# Modelling a nanobody against a Haloferax output domain protein

The target is a halobacterial output domain-containing protein from Haloferax.

Target sequence: MEPNPVPGPNGPDDDVSATFDWSSVRPSTAVVDVYAVATNQEPSVLDPLFDFIDPDALDTLVRSSVSASADGVAVSFTFADRRITVDSSGSVVVGKETTQA

Starting nanobody, numbered sequentially along the chain: QVQLVESGGGLVQAGGSLRLSCAASRSDVNVYAMGWYRQAPGKQRELVADIYSSGSTYYADSVKGRFTIARDNAKNTAYLQMNSLKPEDTAVYYCNAEIFEGGRKELWGQGTQVTVSS

The predicted pose of the binder on its target:
């Protein structure tokens, strides 16, 4: 396990975020790992990411824009019960549990 | 119960070539991504190349044009052709795979030493 920033307190009001080096880890892998931490679950029990977004497409978009453009690429989507934002700078944010009811 | 079996590697002089192989021990599992990471002494592990089941590839800038990754989806096997090797390519190379078997699992090979002498 690589050293990661400590996530915030576990609770519905706290986003969980981490920063990664896309030269060292796939964006799609990072998304699943941060989501697992945010929800206190093992990655092996989670719904497949590809039910929500194509991991190949996600990785391609995020990796293709790391050329230090000021407008870099950020991708937002819903993974199960959380809003995810991942960007070309290395940021992954798993938002609060969605309240869509 | 799914394992990655690695082969290849060794000692080669600069400018030489090596080919690494990495096979999942079962061909009936969904291996959506395979790739190699490498780690030199005193350095952080870095992604070298990825290949997805779609055929899409990604290469670290440091190896573009010299390394080629390919896969045989029927055998769940990936190959890394390493040409024009440089001493800075010296590292332990680890095969990695992302599989779906009742959920996401990340698999790592045992690591293969590649040493490039000047």
């Amino acid at each position: 396990m690589e050293p990661n920033p400590v996530p915030g307190p576990n609770g519905p009001d706290d986003d969980v975020s981490a920063t990664f080096d896309w030269s060292s880890v796939r964006p799609s892998t990072a998304v699943v790992d941060v989501y697992a931490v945010a929800t206190n679950q093992e990655p092996s029990v989670l719904d497949p990411l590809f039910d929500f977004i194509d991991p190949d497409a996600l990785d391609t978009l995020v990796r293709s824009s790391v050329s230090a453009s000021a407008d870099g690429v950020a991708v937002s989507f819903t993974f199960a019960d959380r809003r995810i934002t991942v960007d070309s700078s290395g940021s992954v944010v798993v938002g609060k549990e969605t309240t869509q009811a | 119960q799914v394992q990655l079996v690695e082969s290849g590697g060794g000692l080669v002089q600069a400018g030489g070539s090596l080919r690494l192989s990495c096979a999942a021990s079962r061909s009936d599992v969904n291996v959506y991504a395979m790739g190699w990471y490498r780690q030199a002494p005193g350095k952080q592990r870095e992604l070298v190349a990825d290949i997805y089941s779609s055929g899409s590839t990604y290469y670290a800038d440091s190896v573009k044009g010299r390394f080629t990754i390919a896969r045989d989806n029927a055998k769940n096997t990936a190959y890394l052709q390493m040409n024009s090797l440089k001493p800075e390519d010296t590292a332990v190379y680890y095969c990695n795979a992302e599989i779906f078997e009742g959920g996401r699992k990340e698999l790592w090979g045992q690591g293969t030493q590649v040493t490039v002498s000047s």

All structures and binding effects described here come from prediction, not from experiment.

## Round 1: Ala33Glu/Ser56Ala/Asn96Trp

In the starting nanobody, our baseline, Ala33 in CDR1 grazes the target's Arg26. Ser56 in CDR2 hydrogen-bonds to target Asp56, and Asn96 in CDR3 to Arg26.

With all three replaced, predicted binding is much weaker, and no reliable complex emerges. Losing two hydrogen-bonding side chains or crowding Arg26 with tryptophan could be responsible, but the effects cannot be separated.

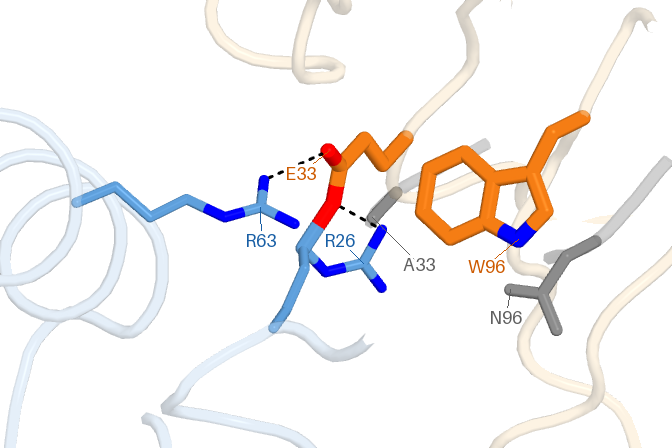
Ala33Glu and Asn96Trp near target Arg26 and Arg63, with old side chains gray, new ones orange and target residues blue. In every panel, a dashed line is a polar contact in that particular model; the text follows the consensus of the predictions, so the two can differ.

## Round 2: Met34Trp

Met34 in CDR1 makes only marginal contact with target Arg26.

Tryptophan leaves predicted affinity essentially unchanged, so the baseline stays. The larger side chain is just as peripheral, although the nanobody's Tyr32 gains a hydrogen bond to target Asp54.

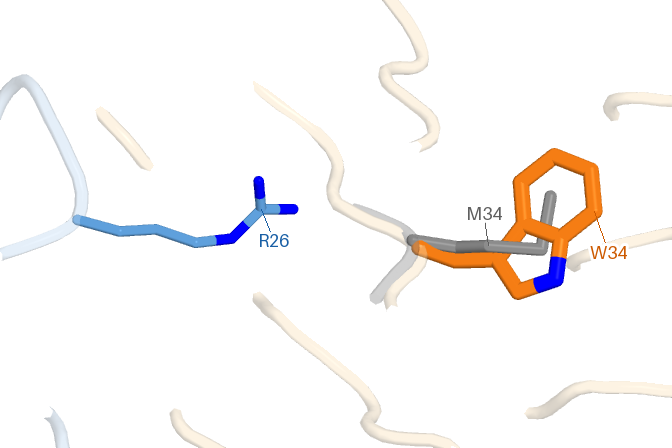
Met34Trp with target Arg26.

## Round 3: Ser56Gln/Glu98Pro/Phe100Arg

Ser56 bonds to target Asp56. In CDR3, Glu98 forms a salt bridge with target Arg26 and a hydrogen bond with Thr29, while Phe100 rests against the target's Pro48 and Phe50.

The calculation disfavors this set, and the binding mode becomes uncertain. Proline cannot make glutamate's polar contacts and restricts the backbone, making it a plausible but unproven culprit.

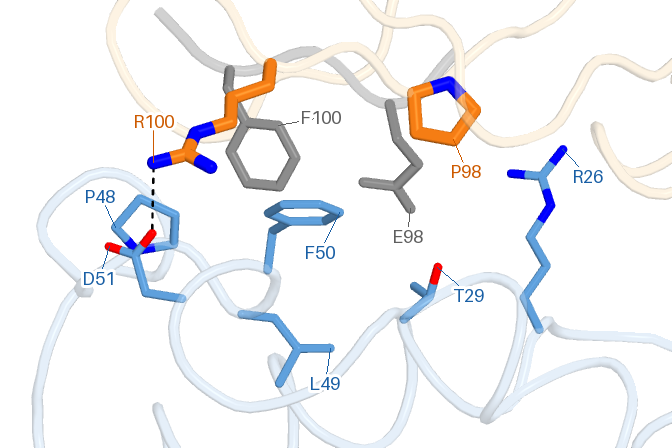
Glu98Pro and Phe100Arg with target Arg26, Thr29, Pro48 and Phe50.

## Round 4: Glu98His

Here Glu98, the partner of target Arg26 and Thr29, changes alone.

Computed binding goes down sharply, with no dependable placement of the nanobody. Histidine can hydrogen-bond but lacks a negative charge, which suggests that the site beside Arg26 prefers a carboxylate.

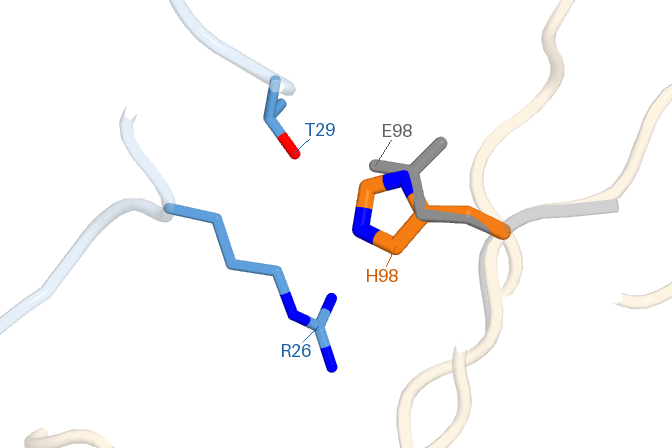
Glu98His with target Arg26 and Thr29.

## Round 5: Arg104Lys

Arg104 in CDR3 lies against target Val32, forms a salt bridge with Asp33 and shares a backbone hydrogen bond with Ser44.

Lysine is predicted to be highly damaging, and the model cannot settle on a pose. Positive charge alone is evidently insufficient. Arginine's broad, flat end may cover this surface better than a slender lysine.

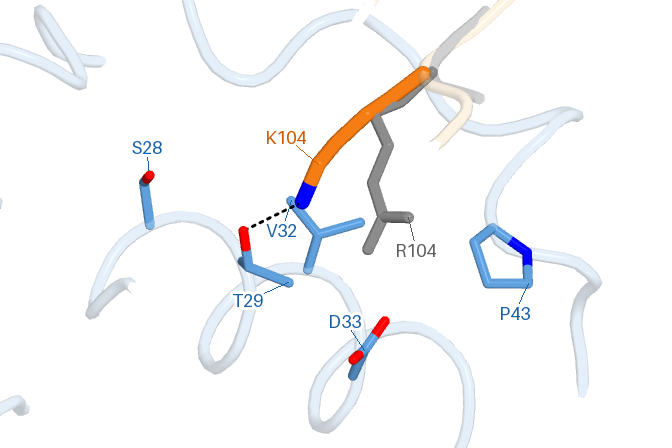
Arg104Lys with target Val32, Asp33 and Pro43.

## Round 6: Tyr52Arg

Tyr52 in CDR2 packs against the target's Asp56 and Asp59 and hydrogen-bonds to Asp59 and Arg63.

Predicted affinity decreases steeply, leaving no trustworthy complex. Arginine might seem suited to two aspartates, but it probably fits less well than the rigid ring and may repel Arg63.

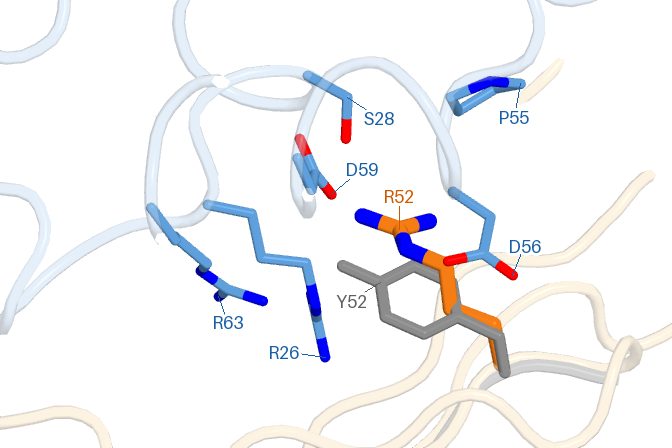
Tyr52Arg, laid onto the baseline pose, with target Asp56, Asp59 and Arg63.

## Round 7: Asp50Glu/Tyr52Asn/Ser56Ala

All three positions lie in CDR2. Asp50 forms salt bridges with both target Arg26 and Arg63, Tyr52 contacts Asp56, Asp59 and Arg63, and Ser56 bonds to Asp56.

This combination is strongly disfavored by the calculation and yields no credible pose. Lengthening the acid, removing the ring and deleting a hydroxyl could each disturb this polar network.

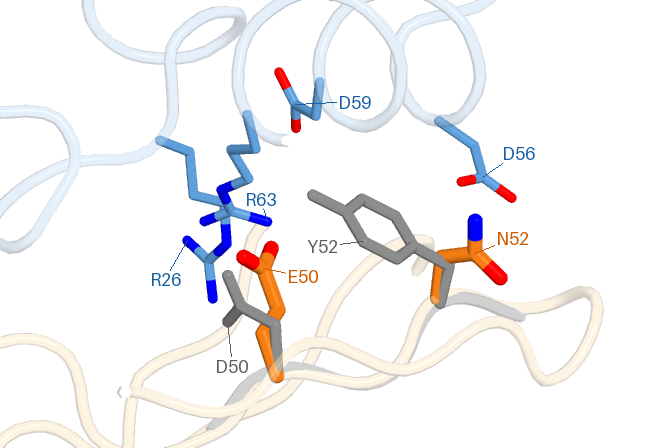
Asp50Glu and Tyr52Asn, laid onto the baseline pose, with target Arg26, Asp56, Asp59 and Arg63.

## Round 8: Gly103Ala

Gly103 in CDR3 only brushes the target's Ser44 and Leu46.

One added methyl group makes predicted binding far weaker and the docking unreliable. Such slight contacts do not explain this; perhaps the loop needs a backbone shape that glycine adopts more easily.

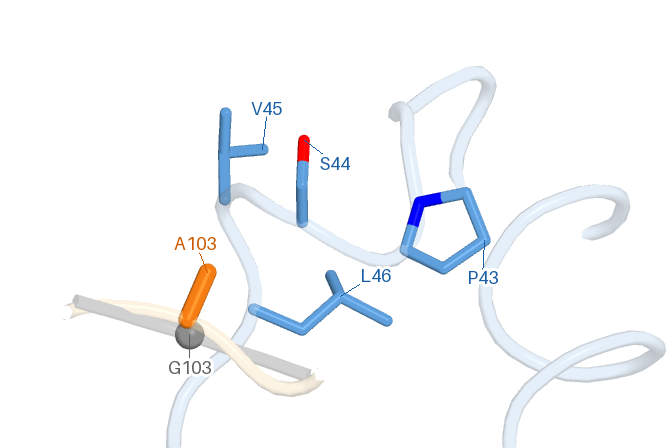
Gly103Ala, laid onto the baseline pose, with target residues Pro43 to Leu46.

## Round 9: Tyr32Phe

Tyr32 in CDR1 leans on target Pro55 and hydrogen-bonds to Ser28.

Computed binding goes down with phenylalanine. The ring still meets Pro55, but the hydrogen bond disappears, so the hydroxyl appears to contribute.

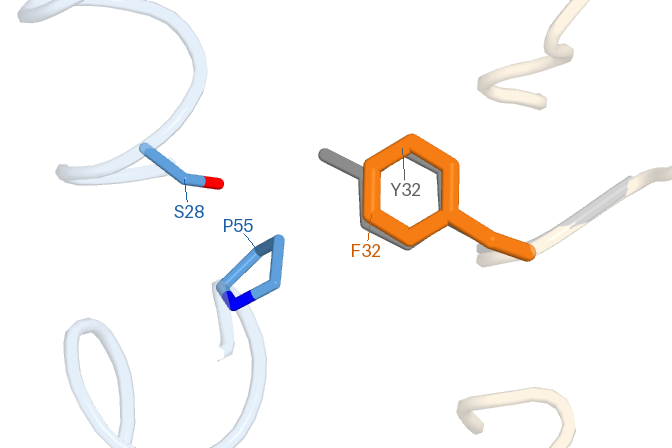
Tyr32Phe with target Ser28 and Pro55.

## Round 10: Ser54Arg/Phe100Tyr/Gly102Asn

Ser54 in CDR2 hydrogen-bonds to target Asp56. In CDR3, Phe100 covers the target's Pro48 and Phe50, and Gly102 lightly touches Ser44.

Predicted affinity decreases. Arg54 now packs against Asp56 and forms a salt bridge with it, while the other two positions keep their contacts. The contacts offer no clear cause, and they show that an added salt bridge does not guarantee a predicted gain.

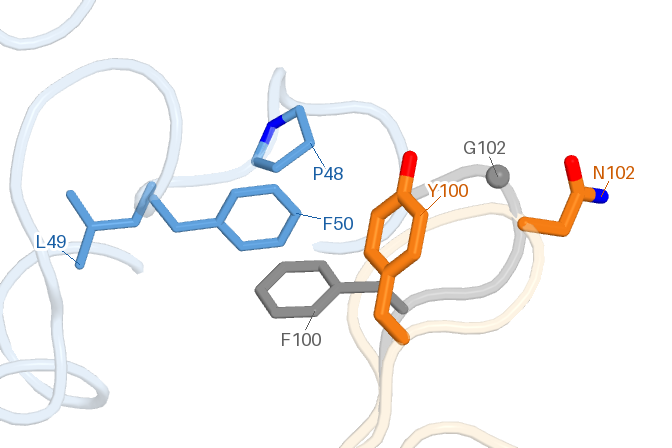
Phe100Tyr and Gly102Asn with target Pro48, Leu49 and Phe50.

## Round 11: Tyr58Val

Tyr58 in CDR2 lies against target Arg63.

The calculation strongly disfavors valine and finds no convincing arrangement of the two proteins. An aromatic face suits arginine's flat, charged group, and valine is probably too short to stand in for it.

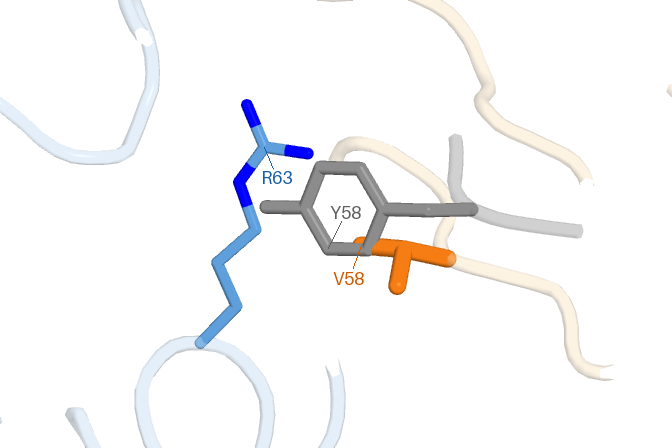
Tyr58Val with target Arg63.

## Round 12: Ser56Asn/Phe100Tyr/Arg104Tyr

Ser56 bonds to target Asp56, Phe100 sits on Pro48 and Phe50, and Arg104 engages Val32, Asp33 and Ser44.

Predicted binding is stronger, and this variant becomes the baseline. Asn56 keeps the hydrogen bond and adds packing against Asp56, Tyr100 retains both partners, and the nanobody's Glu98 now also packs against target Arg26. Tyr104 gives up the salt bridge and backbone bond but covers target Val32 and Pro43.

Considered alongside the lysine result, this suggests that a broad side chain matters more than charge at position 104, though no single replacement can take the credit.

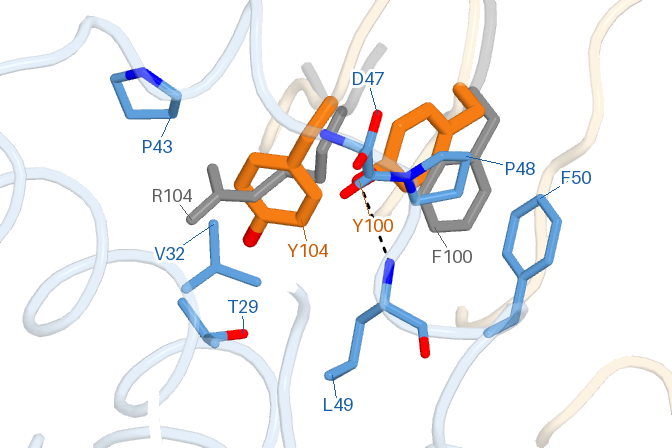
Arg104Tyr and Phe100Tyr with target Val32, Pro43, Pro48 and Phe50.

## Round 13: Tyr100Asp

In the new baseline, Tyr100 contacts the target's Pro48 and Phe50.

Aspartate is predicted to be tolerated, without a clear gain, and is not carried forward. It touches only Pro48, and the nanobody's Glu98 loses its salt bridge to target Arg26. Meanwhile, Glu98 bonds to the backbone of target Thr29, and the nanobody's Tyr37 packs against Arg26 and bonds to its backbone. These gains may offset the losses.

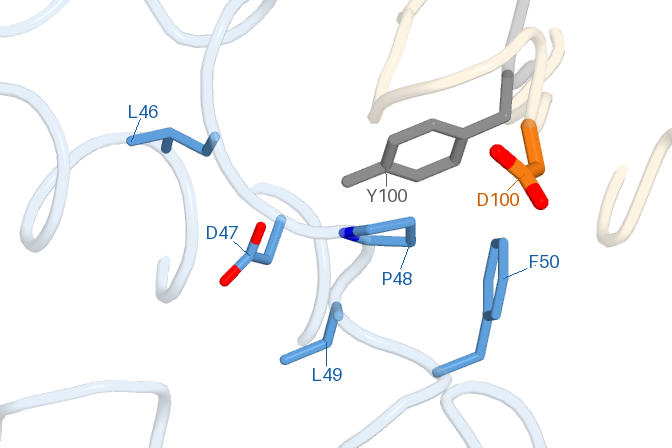
Tyr100Asp with target residues Leu46 to Phe50.

## Round 14: Ala33Val

Ala33 in CDR1 scarcely reaches target Arg26.

With valine, predicted affinity increases, and the baseline adopts it. Val33 packs against Arg26, while the nanobody's Glu98 stops doing so. The two extra methyl groups probably fill space beside the arginine without adding a competing charge.

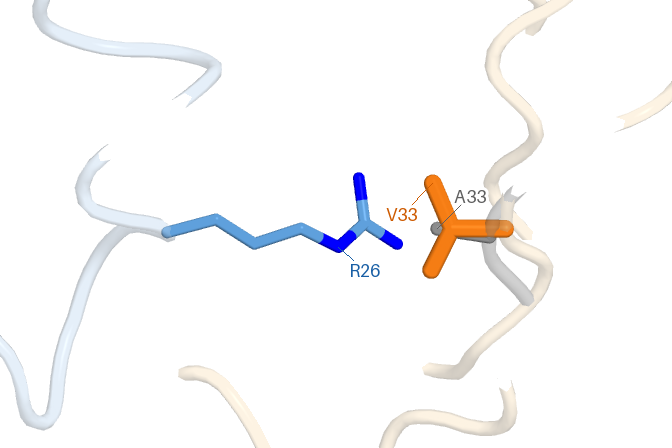
Ala33Val with target Arg26.

## Round 15: Tyr100Gln

In the current model, Tyr100 rests on target Pro48 and hydrogen-bonds to the backbone of Leu49.

Computed binding holds roughly steady, and tyrosine stays. Gln100 keeps only the Pro48 contact. As with aspartate, the ring appears dispensable here.

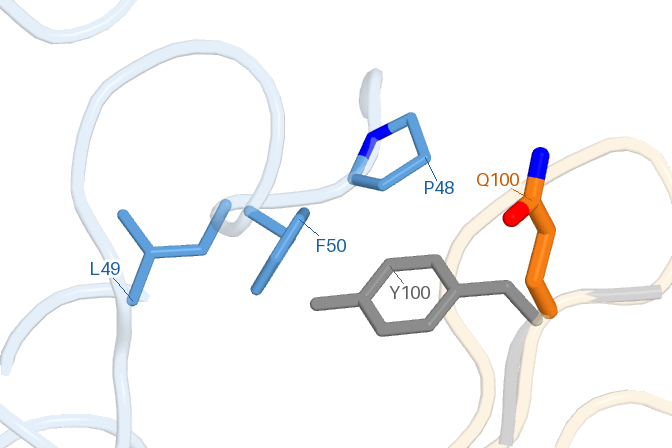
Tyr100Gln with target Pro48, Leu49 and Phe50.

## Round 16: Met34Trp

Met34, now next to Val33, is still at the fringe of target Arg26.

This time tryptophan is predicted to be advantageous, and it joins the baseline. It hardly touches Arg26 either, so direct contacts do not explain the gain. It may support CDR1 from within, and the contrast with round 2 suggests that its effect depends on the other replacements.

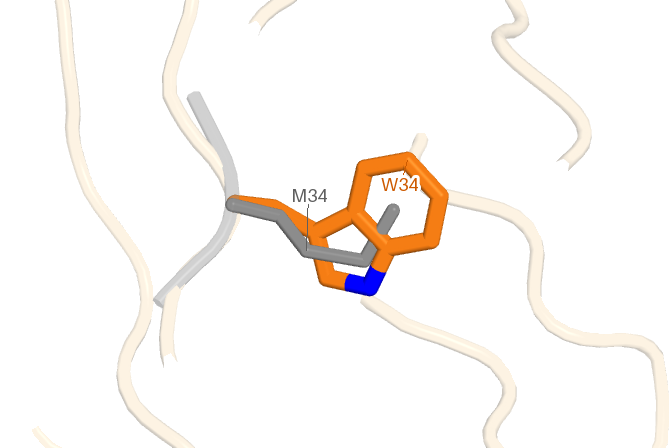
Met34Trp, with no target residue close enough to be drawn.

## The resulting nanobody

The best design overall carries Ala33Val/Met34Trp/Ser56Asn/Phe100Tyr/Arg104Tyr. Its predicted binding is much stronger than that of the starting nanobody, and its interface is modelled with confidence.

Final sequence: QVQLVESGGGLVQAGGSLRLSCAASRSDVNVYVWGWYRQAPGKQRELVADIYSSGNTYYADSVKGRFTIARDNAKNTAYLQMNSLKPEDTAVYYCNAEIYEGGYKELWGQGTQVTVSS

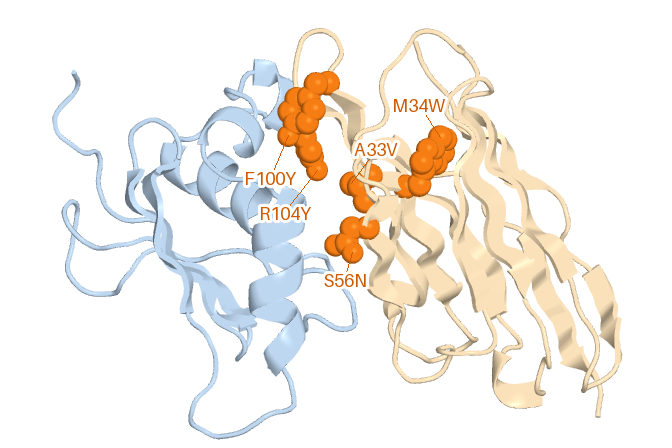
The final complex, with the target pale blue, the nanobody pale orange and side chains that differ from the start as orange spheres.

## What this target wants from a binder

The predictions favor surrounding the target's two interface arginines with acids and close packing. Target Arg26 is met by the nanobody's Asp50, Glu98, Asn96 and the small hydrophobic Val33. Target Arg63 shares Asp50 and is flanked by Tyr52 and Tyr58.

Around the target's Asp54, Pro55, Asp56 and Asp59, the models favor neutral hydrogen-bonding side chains: Tyr32, Tyr52, Ser54 and Asn56. The nonpolar patch at target Val32 and Pro43 appears to suit a broad side chain such as Tyr104, whereas nanobody position 100 accepts tyrosine, aspartate or glutamine. Trp34 is favored in the final setting, probably indirectly. Framework residues Gln44, Arg45 and Leu47 add hydrogen bonds to the target's Ser23 and Ser24, though these positions are untested.

The calculations argue against histidine at nanobody position 98, arginine at 52, valine at 58 and adding positive charge merely because the target is acidic. They also disfavor three seemingly mild replacements: Tyr32Phe, Gly103Ala and Arg104Lys.